Q: The target is Hemophilus-specific protein, from Pasteurellaceae: MSNYVKTELSEQFRIVAVEFDLEDNRIFELGERINAEYEVAYMNGYNWAAFLRAYLSIYRPSLLELLEEDPEAECYYVTYPLSEKSKEKARELKNIIVYLVENEDEILNFIGEHIDNIEWD

The starting nanobody, numbered sequentially along its chain, is: QLQLVESGGGLVQAGGSMRLSCAASGSISRYVMGWHRQAPGKQRELVAAIISGNTYYDDSVKGRFTISRDNTKNTVYLQMNSLKVEDTAVYYCARTSLFDPEEVYWGQGTQVTVSS

Predicted structure:
Amino acid sequence: MSNYVKTELSEQFRIVAVEFDLEDNRIFELGERINAEYEVAYMNGYNWAAFLRAYLSIYRPSLLELLEEDPEAECYYVTYPLSEKSKEKARELKNIIVYLVENEDEILNFIGEHIDNIEWD
Amino acid sequence: QLQLVESGGGLVQAGGSMRLSCAASGSISRYVMGWHRQAPGKQRELVAAIISGNTYYDDSVKGRFTISRDNTKNTVYLQMNSLKVEDTAVYYCARTSLFDPEEVYWGQGTQVTVSS
């Protein structure tokens, strides 16, 4: 079950949100394996945001448009202004996160290729 | 458990200004932070709320009140300008989860009294 990443919308705030829970044991352990390969990649929420921003800028740059990031150490959290297009973007972002979690080698390869271009801080 | 502590309330004359603060003992960044108020004999009502960079204001305070937050201090603020006697109430800070609306934490409240 990929319950470590969720989408939700709010008509009141006119947003759609994506939350990636880094305290899930699978995600925490994934972060530790990544950190074992790359010292700079602590894989807290700030690091996941930096990685995803770089990854999306290359493979799905449209998903960065109007994206607002509000991460913290234990969570990657982002929002879009609510629209039919952004509902689709949120679903795509969720699916990309699930794909990356299930394809760890793609994460490791991307970091290795782009380590100097990822803004880890 | 998460604690929310309001401060900044007191007595102010109509037309005046006041700033309320709500200090949280934990993270506020992914939550809906709200200011509610309860006037004597009335139900508690949402006045303003903020989640990330998105805000909500009740029509009765729009243009006069501003909600803001400082994630580094886990603190949310309510700047109240052009205060009216009908703004007199106990103001409560609340943290609500967008993903689980039943998860709500409340502060103890701070009294705001607007005199004519």

A: All structures and binding effects here are computed predictions that only experiments could confirm.

Q: The first round pairs T55S in the nanobody's CDR2 with F99W in CDR3. T55 has no consistent target contact, while F99 rests against target K6, T7, E8, E19 and Y77. What happens?

A: The pair is predicted to impair binding, so the start remains the working design. The variant cannot be placed reliably on the target. Tryptophan may be too bulky for this patch of strands, though neither substitution is isolated.

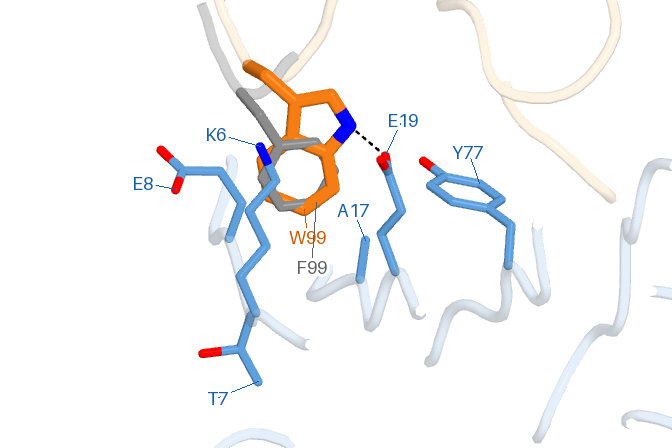
F99W is shown with the old side chain gray, the new one orange, and target K6, T7, E8, A17, E19 and Y77 blue. These views use one predicted model apiece and draw its polar contacts as dashes; the text goes by what most predictions agree on, which may be fewer bonds.

Q: What about S52D in CDR2, where serine hydrogen-bonds to target D70?

A: It is predicted to be neutral and is not kept. The aspartate hydrogen-bonds to target Y77 but sits near the negative D70, so attraction and repulsion may cancel.

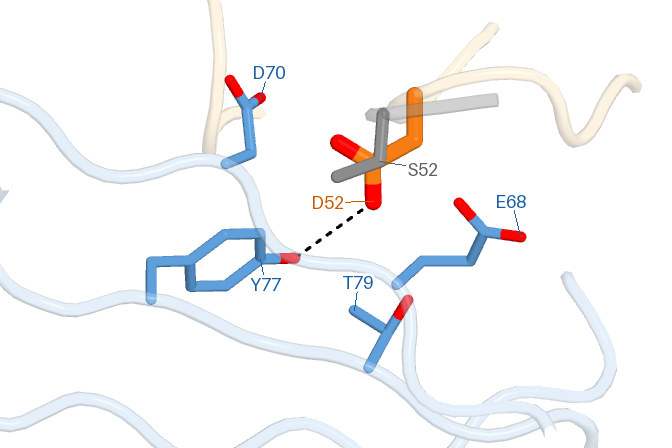
S52D is shown with target E68, D70, Y77 and T79.

Q: And T55V with F99W, again changing the noncontacting threonine and the ring lying on the target's strands?

A: Predicted affinity is lower, and both are dropped. No dependable binding arrangement emerges. Tryptophan is common to both pairs and is the likelier cause, although position 55 could contribute.

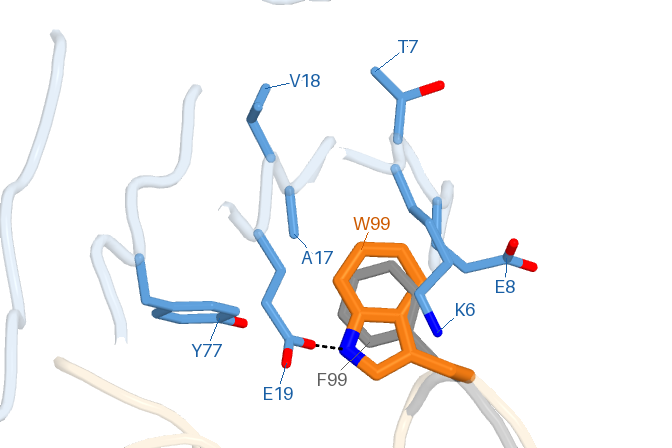
F99W is shown with target K6, T7, E8, A17, V18, E19 and Y77.

Q: I51 in CDR2 nestles against target F13, I15 and Y77. How does I51A fare?

A: Expected affinity is about the same, and isoleucine stays. Alanine reaches only target I15, while binder S52 gains contact with target T79, perhaps offsetting the lost hydrophobic packing.

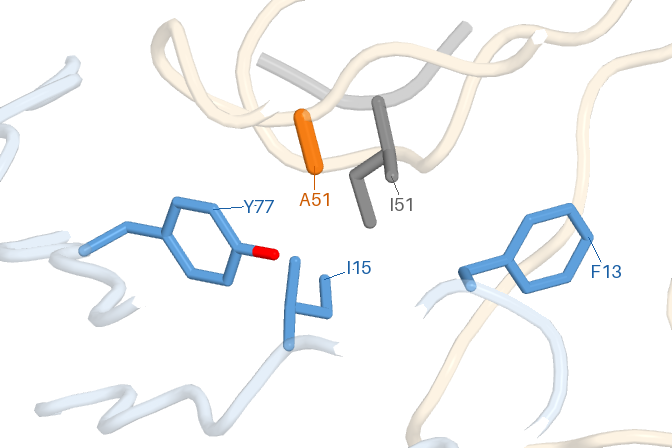
I51A is shown with target F13, I15 and Y77.

Q: R30 in CDR1 forms salt bridges with target E19 and E72 and leans on Y77. What does R30I do?

A: It is expected to reduce affinity, so arginine stays. The modelled complex is uncertain, but isoleucine cannot pair with glutamates, which probably explains the cost.

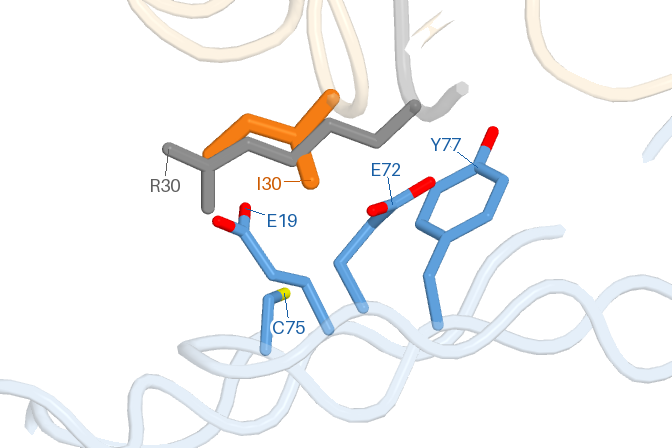
R30I is shown with target E19, E72, C75 and Y77.

Q: Y56R replaces a CDR2 tyrosine lying against target Q12 and F13. What follows?

A: Predicted binding is essentially unchanged, and tyrosine is retained. Arginine still lies against target F13 and hydrogen-bonds to the Q12 backbone, while binder F99 loses contact with target T7. Arginine's long stem may stand in for the ring.

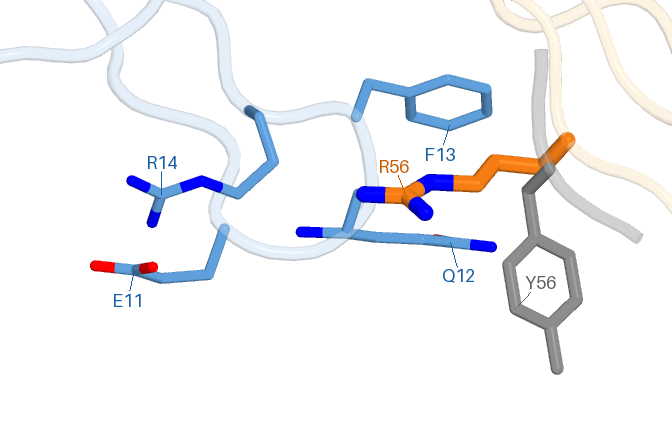
Y56R is shown with target E11, Q12, F13 and R14.

Q: This round combines S27N and F99L. S27 in CDR1 hydrogen-bonds to target E72, and F99 covers the strands around target E8 and E19. What is the result?

A: The combination is predicted to be deleterious and is set aside. Its contacts are too uncertain to describe. Leucine may cover the strands less well than a flat ring, but the asparagine could also matter.

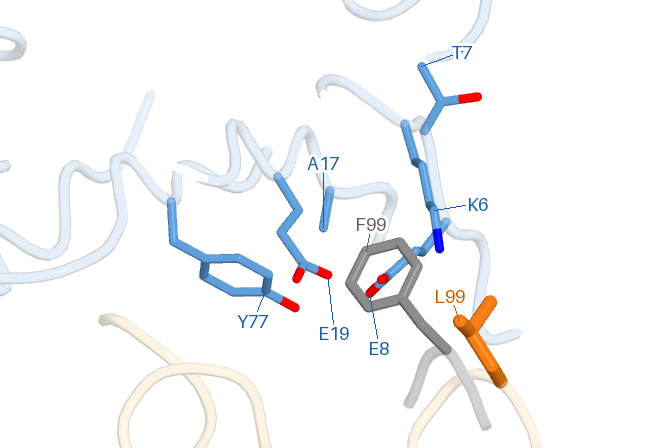
F99L is shown with target K6, T7, E8, A17, E19 and Y77.

Q: What if R30W replaces the arginine that meets target E19, E72 and Y77?

A: Predicted affinity falls, leaving the working design as it is. There is no trustworthy placement. As with isoleucine, hydrophobic bulk seems a poor exchange for positive charge beside these acids.

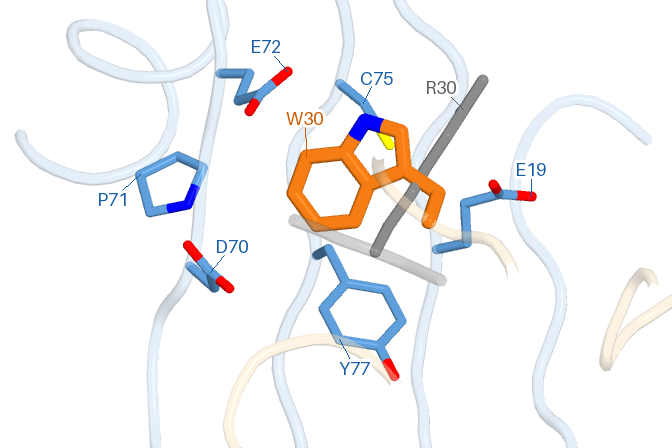
R30W is shown with target E19, D70, P71, E72, C75 and Y77.

Q: V32 in CDR1 touches target F13. What does V32I do?

A: It is predicted to improve binding and enters the working design. Isoleucine still touches target F13, and binder R30 gains packing against target E19. The extra carbon may fit the aromatic ring more snugly, or subtly reposition the loop.

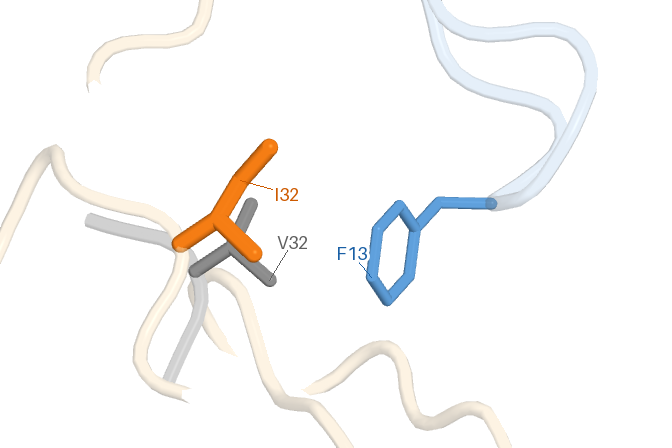
V32I is shown with target F13.

Q: Next come R30A and F99W. R30 now contacts target E19, C75 and Y77, with a salt bridge to E19, and F99's patch includes target A17. How do they fare?

A: Predicted affinity is far lower, and neither is kept. No reliable complex emerges. Losing the salt bridge while enlarging the ring plausibly disturbs two neighboring anchors at once.

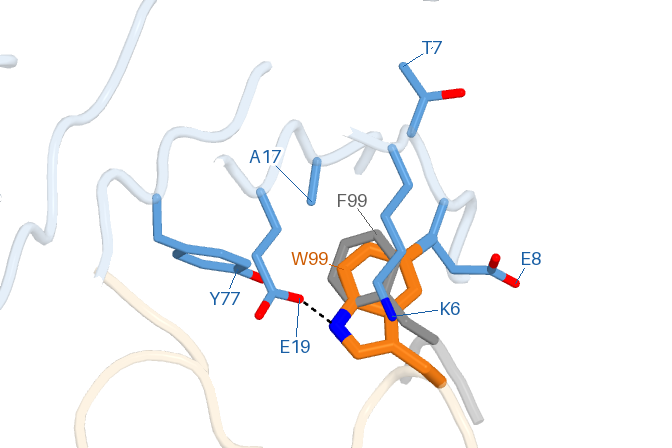
F99W is shown with target K6, T7, E8, A17, E19 and Y77.

Q: What about S27F with Y56G, changing the serine bonded to target E72 and the tyrosine against target Q12 and F13?

A: Together they are predicted to impair binding and are dropped. Phenylalanine lies against target E72 and E74, while glycine only grazes F13. Uncovering F13 may cost more than a nonpolar ring can recover among glutamates, though the effects are not separated.

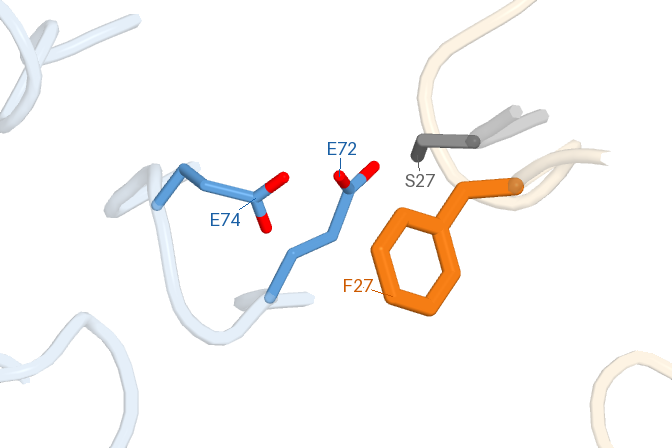
S27F is shown with target E72 and E74.

Q: R30G removes the arginine contacting target E19, C75 and Y77, and D100R replaces a CDR3 aspartate with no lasting target contact. What happens?

A: The pair is expected to enhance affinity, and both carry forward. The backbone of binder G30 hydrogen-bonds to target D70, and binder R100 takes over the salt bridge to target E19. Binder S52, L98 and F99 gain packing against target D70, S10 and V18, respectively. Supplying the charge from CDR3 may be what makes R30 dispensable here, although neither substitution can be credited alone.

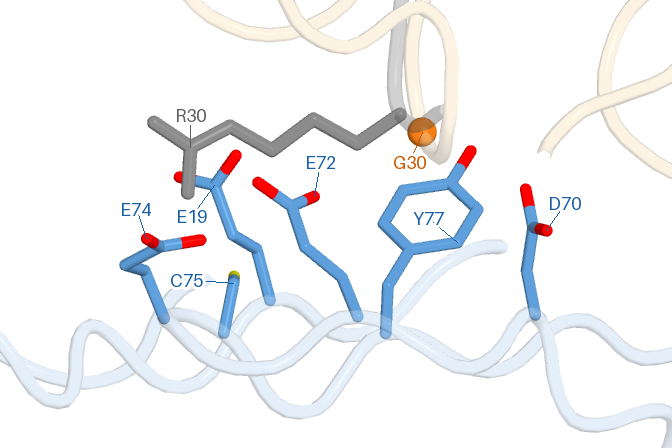
R30G is shown with target E19, D70, E72, E74, C75 and Y77.

Q: In CDR3, L98 rests on target E8 and S10, and F99 spans target K6, T7, E8, A17, V18, E19 and Y77. What do L98N and F99T do?

A: They are predicted to be strongly deleterious and are discarded. The nanobody sits differently, with N98 only brushing target E72 and E74, and T99 skimming target Y46, E72 and A73. Small polar side chains probably lack the surface to hold this loop on the strands.

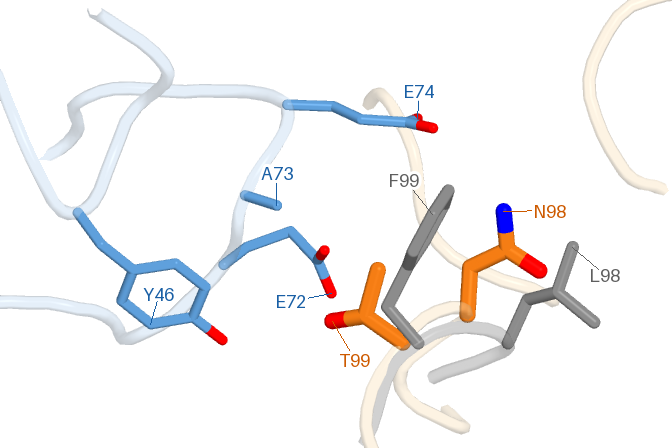
F99T and L98N are shown with target Y46, E72, A73 and E74, with the old binder overlaid on the new pose.

Q: I32V returns valine to the position touching target F13. What is the effect?

A: It is predicted to be neutral, so isoleucine stays. Valine keeps the same contact. Isoleucine's earlier advantage may depend on the surrounding residues, but the contacts do not explain the difference.

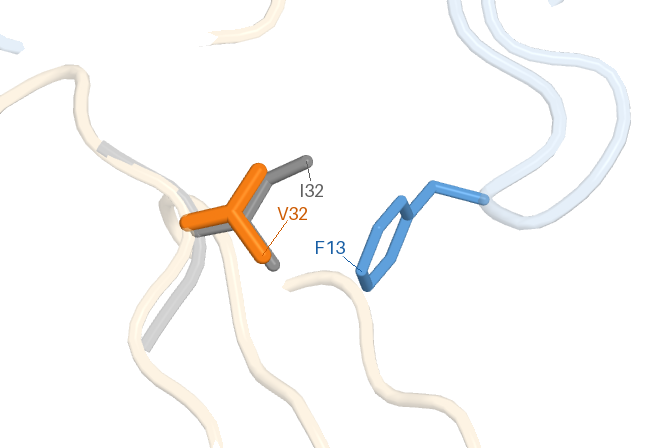
I32V is shown with target F13.

Q: And L98N with F99E, replacing the leucine on target E8 and S10 and the ring spread across the strands?

A: Predicted affinity is much lower, and the working design stands. The variant has no convincing placement. Beyond the lost hydrophobic surface, the new glutamate could be repelled by target E8 and E19.

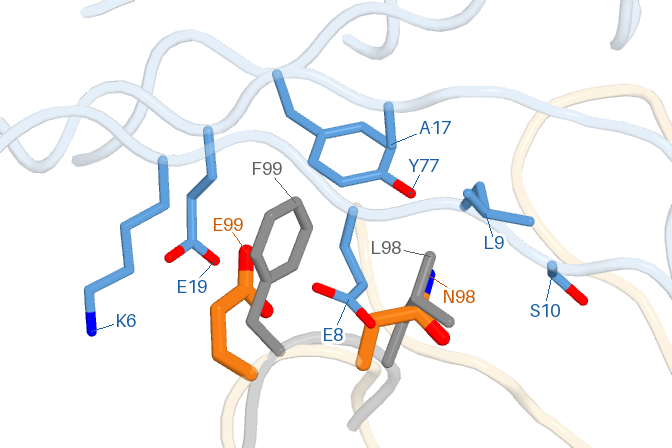
F99E and L98N are overlaid on the earlier design's pose, with target K6, E8, L9, S10, A17, E19 and Y77.

Q: S27A comes with G53S in CDR2. S27 hydrogen-bonds to target E72, and G53 has a backbone hydrogen bond to target E68. How does this round go?

A: It is predicted to be beneficial, and both substitutions join the working design. Alanine scarcely reaches target E72, while binder S53 keeps the backbone bond and adds a side-chain bond to target E68. That addition may outweigh the lost bond, though the two changes are only assessed together.

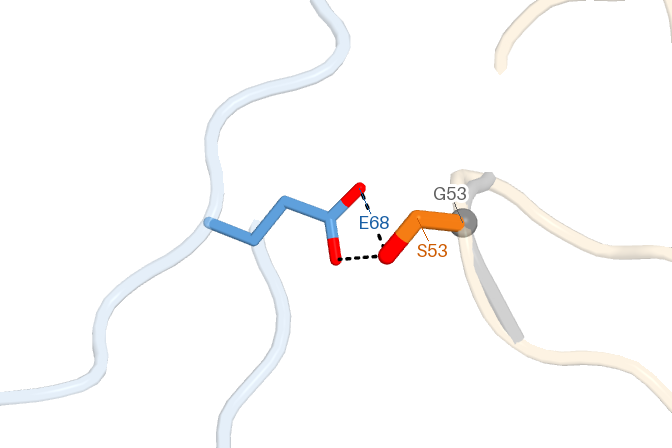
G53S is shown with target E68.

Q: What about Y56T with R100Y? Y56 lies against target Q12 and F13, and R100 pairs with target E19 while sitting near the positive target K6.

A: They are expected to reduce affinity sharply, and neither is kept. Threonine still touches target Q12 and F13 and hydrogen-bonds to Q12. Binder Y100 hydrogen-bonds to target K6, but the salt bridge disappears and binder F99 loses target V18. Leaving target E19 without a positive partner is a likely cause, though the smaller residue at 56 may contribute.

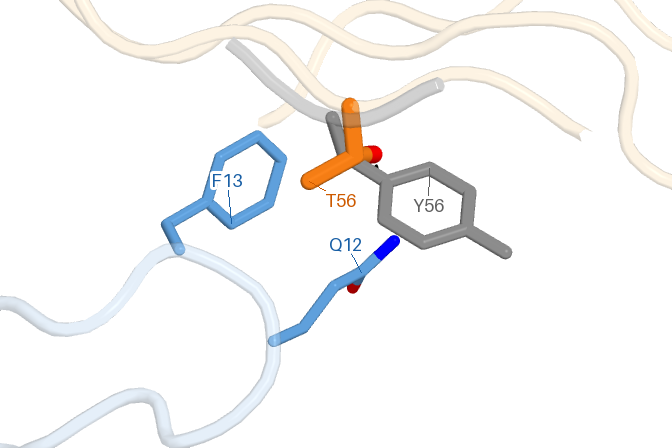
Y56T is shown with target Q12 and F13.

Q: Which design ranks highest overall?

A: The one carrying S27A, R30G, V32I, G53S and D100R, with a confidently modelled interface and far higher predicted affinity than the start: QLQLVESGGGLVQAGGSMRLSCAASGAISGYIMGWHRQAPGKQRELVAAIISSNTYYDDSVKGRFTISRDNTKNTVYLQMNSLKVEDTAVYYCARTSLFRPEEVYWGQGTQVTVSS

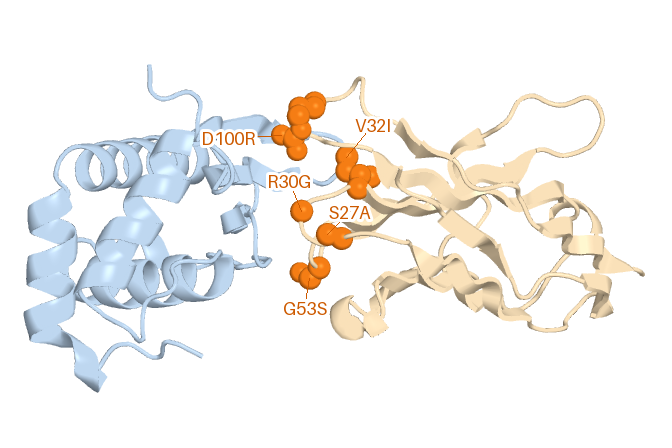
The whole final complex shows the target in pale blue and the binder in pale orange, with side chains that differ from the start as orange spheres.

Q: What does this target want from a binder?

A: The predictions favor hydrophobic CDR3 residues on the target's strands, leucine at 98 and phenylalanine at 99, with an arginine to meet target E19. In the best design that arginine sits at 100, alongside glycine at 30.

Around target F13 and I15, they favor a largely hydrophobic cover from binder I32, A49, I51 and Y56, with some tolerance for valine at 32, alanine at 51 or arginine at 56. The target's acidic loop suits polar partners: binder S53 bonds to target E68, while binder S29, the G30 backbone, S52 and framework R69 and N71 engage target D70.

They disfavor leaving target E19 without a positive partner and making 98 and 99 polar. Every replacement of binder F99, and each shrinking of Y56, also accompanies lower predicted affinity, although always alongside a second substitution.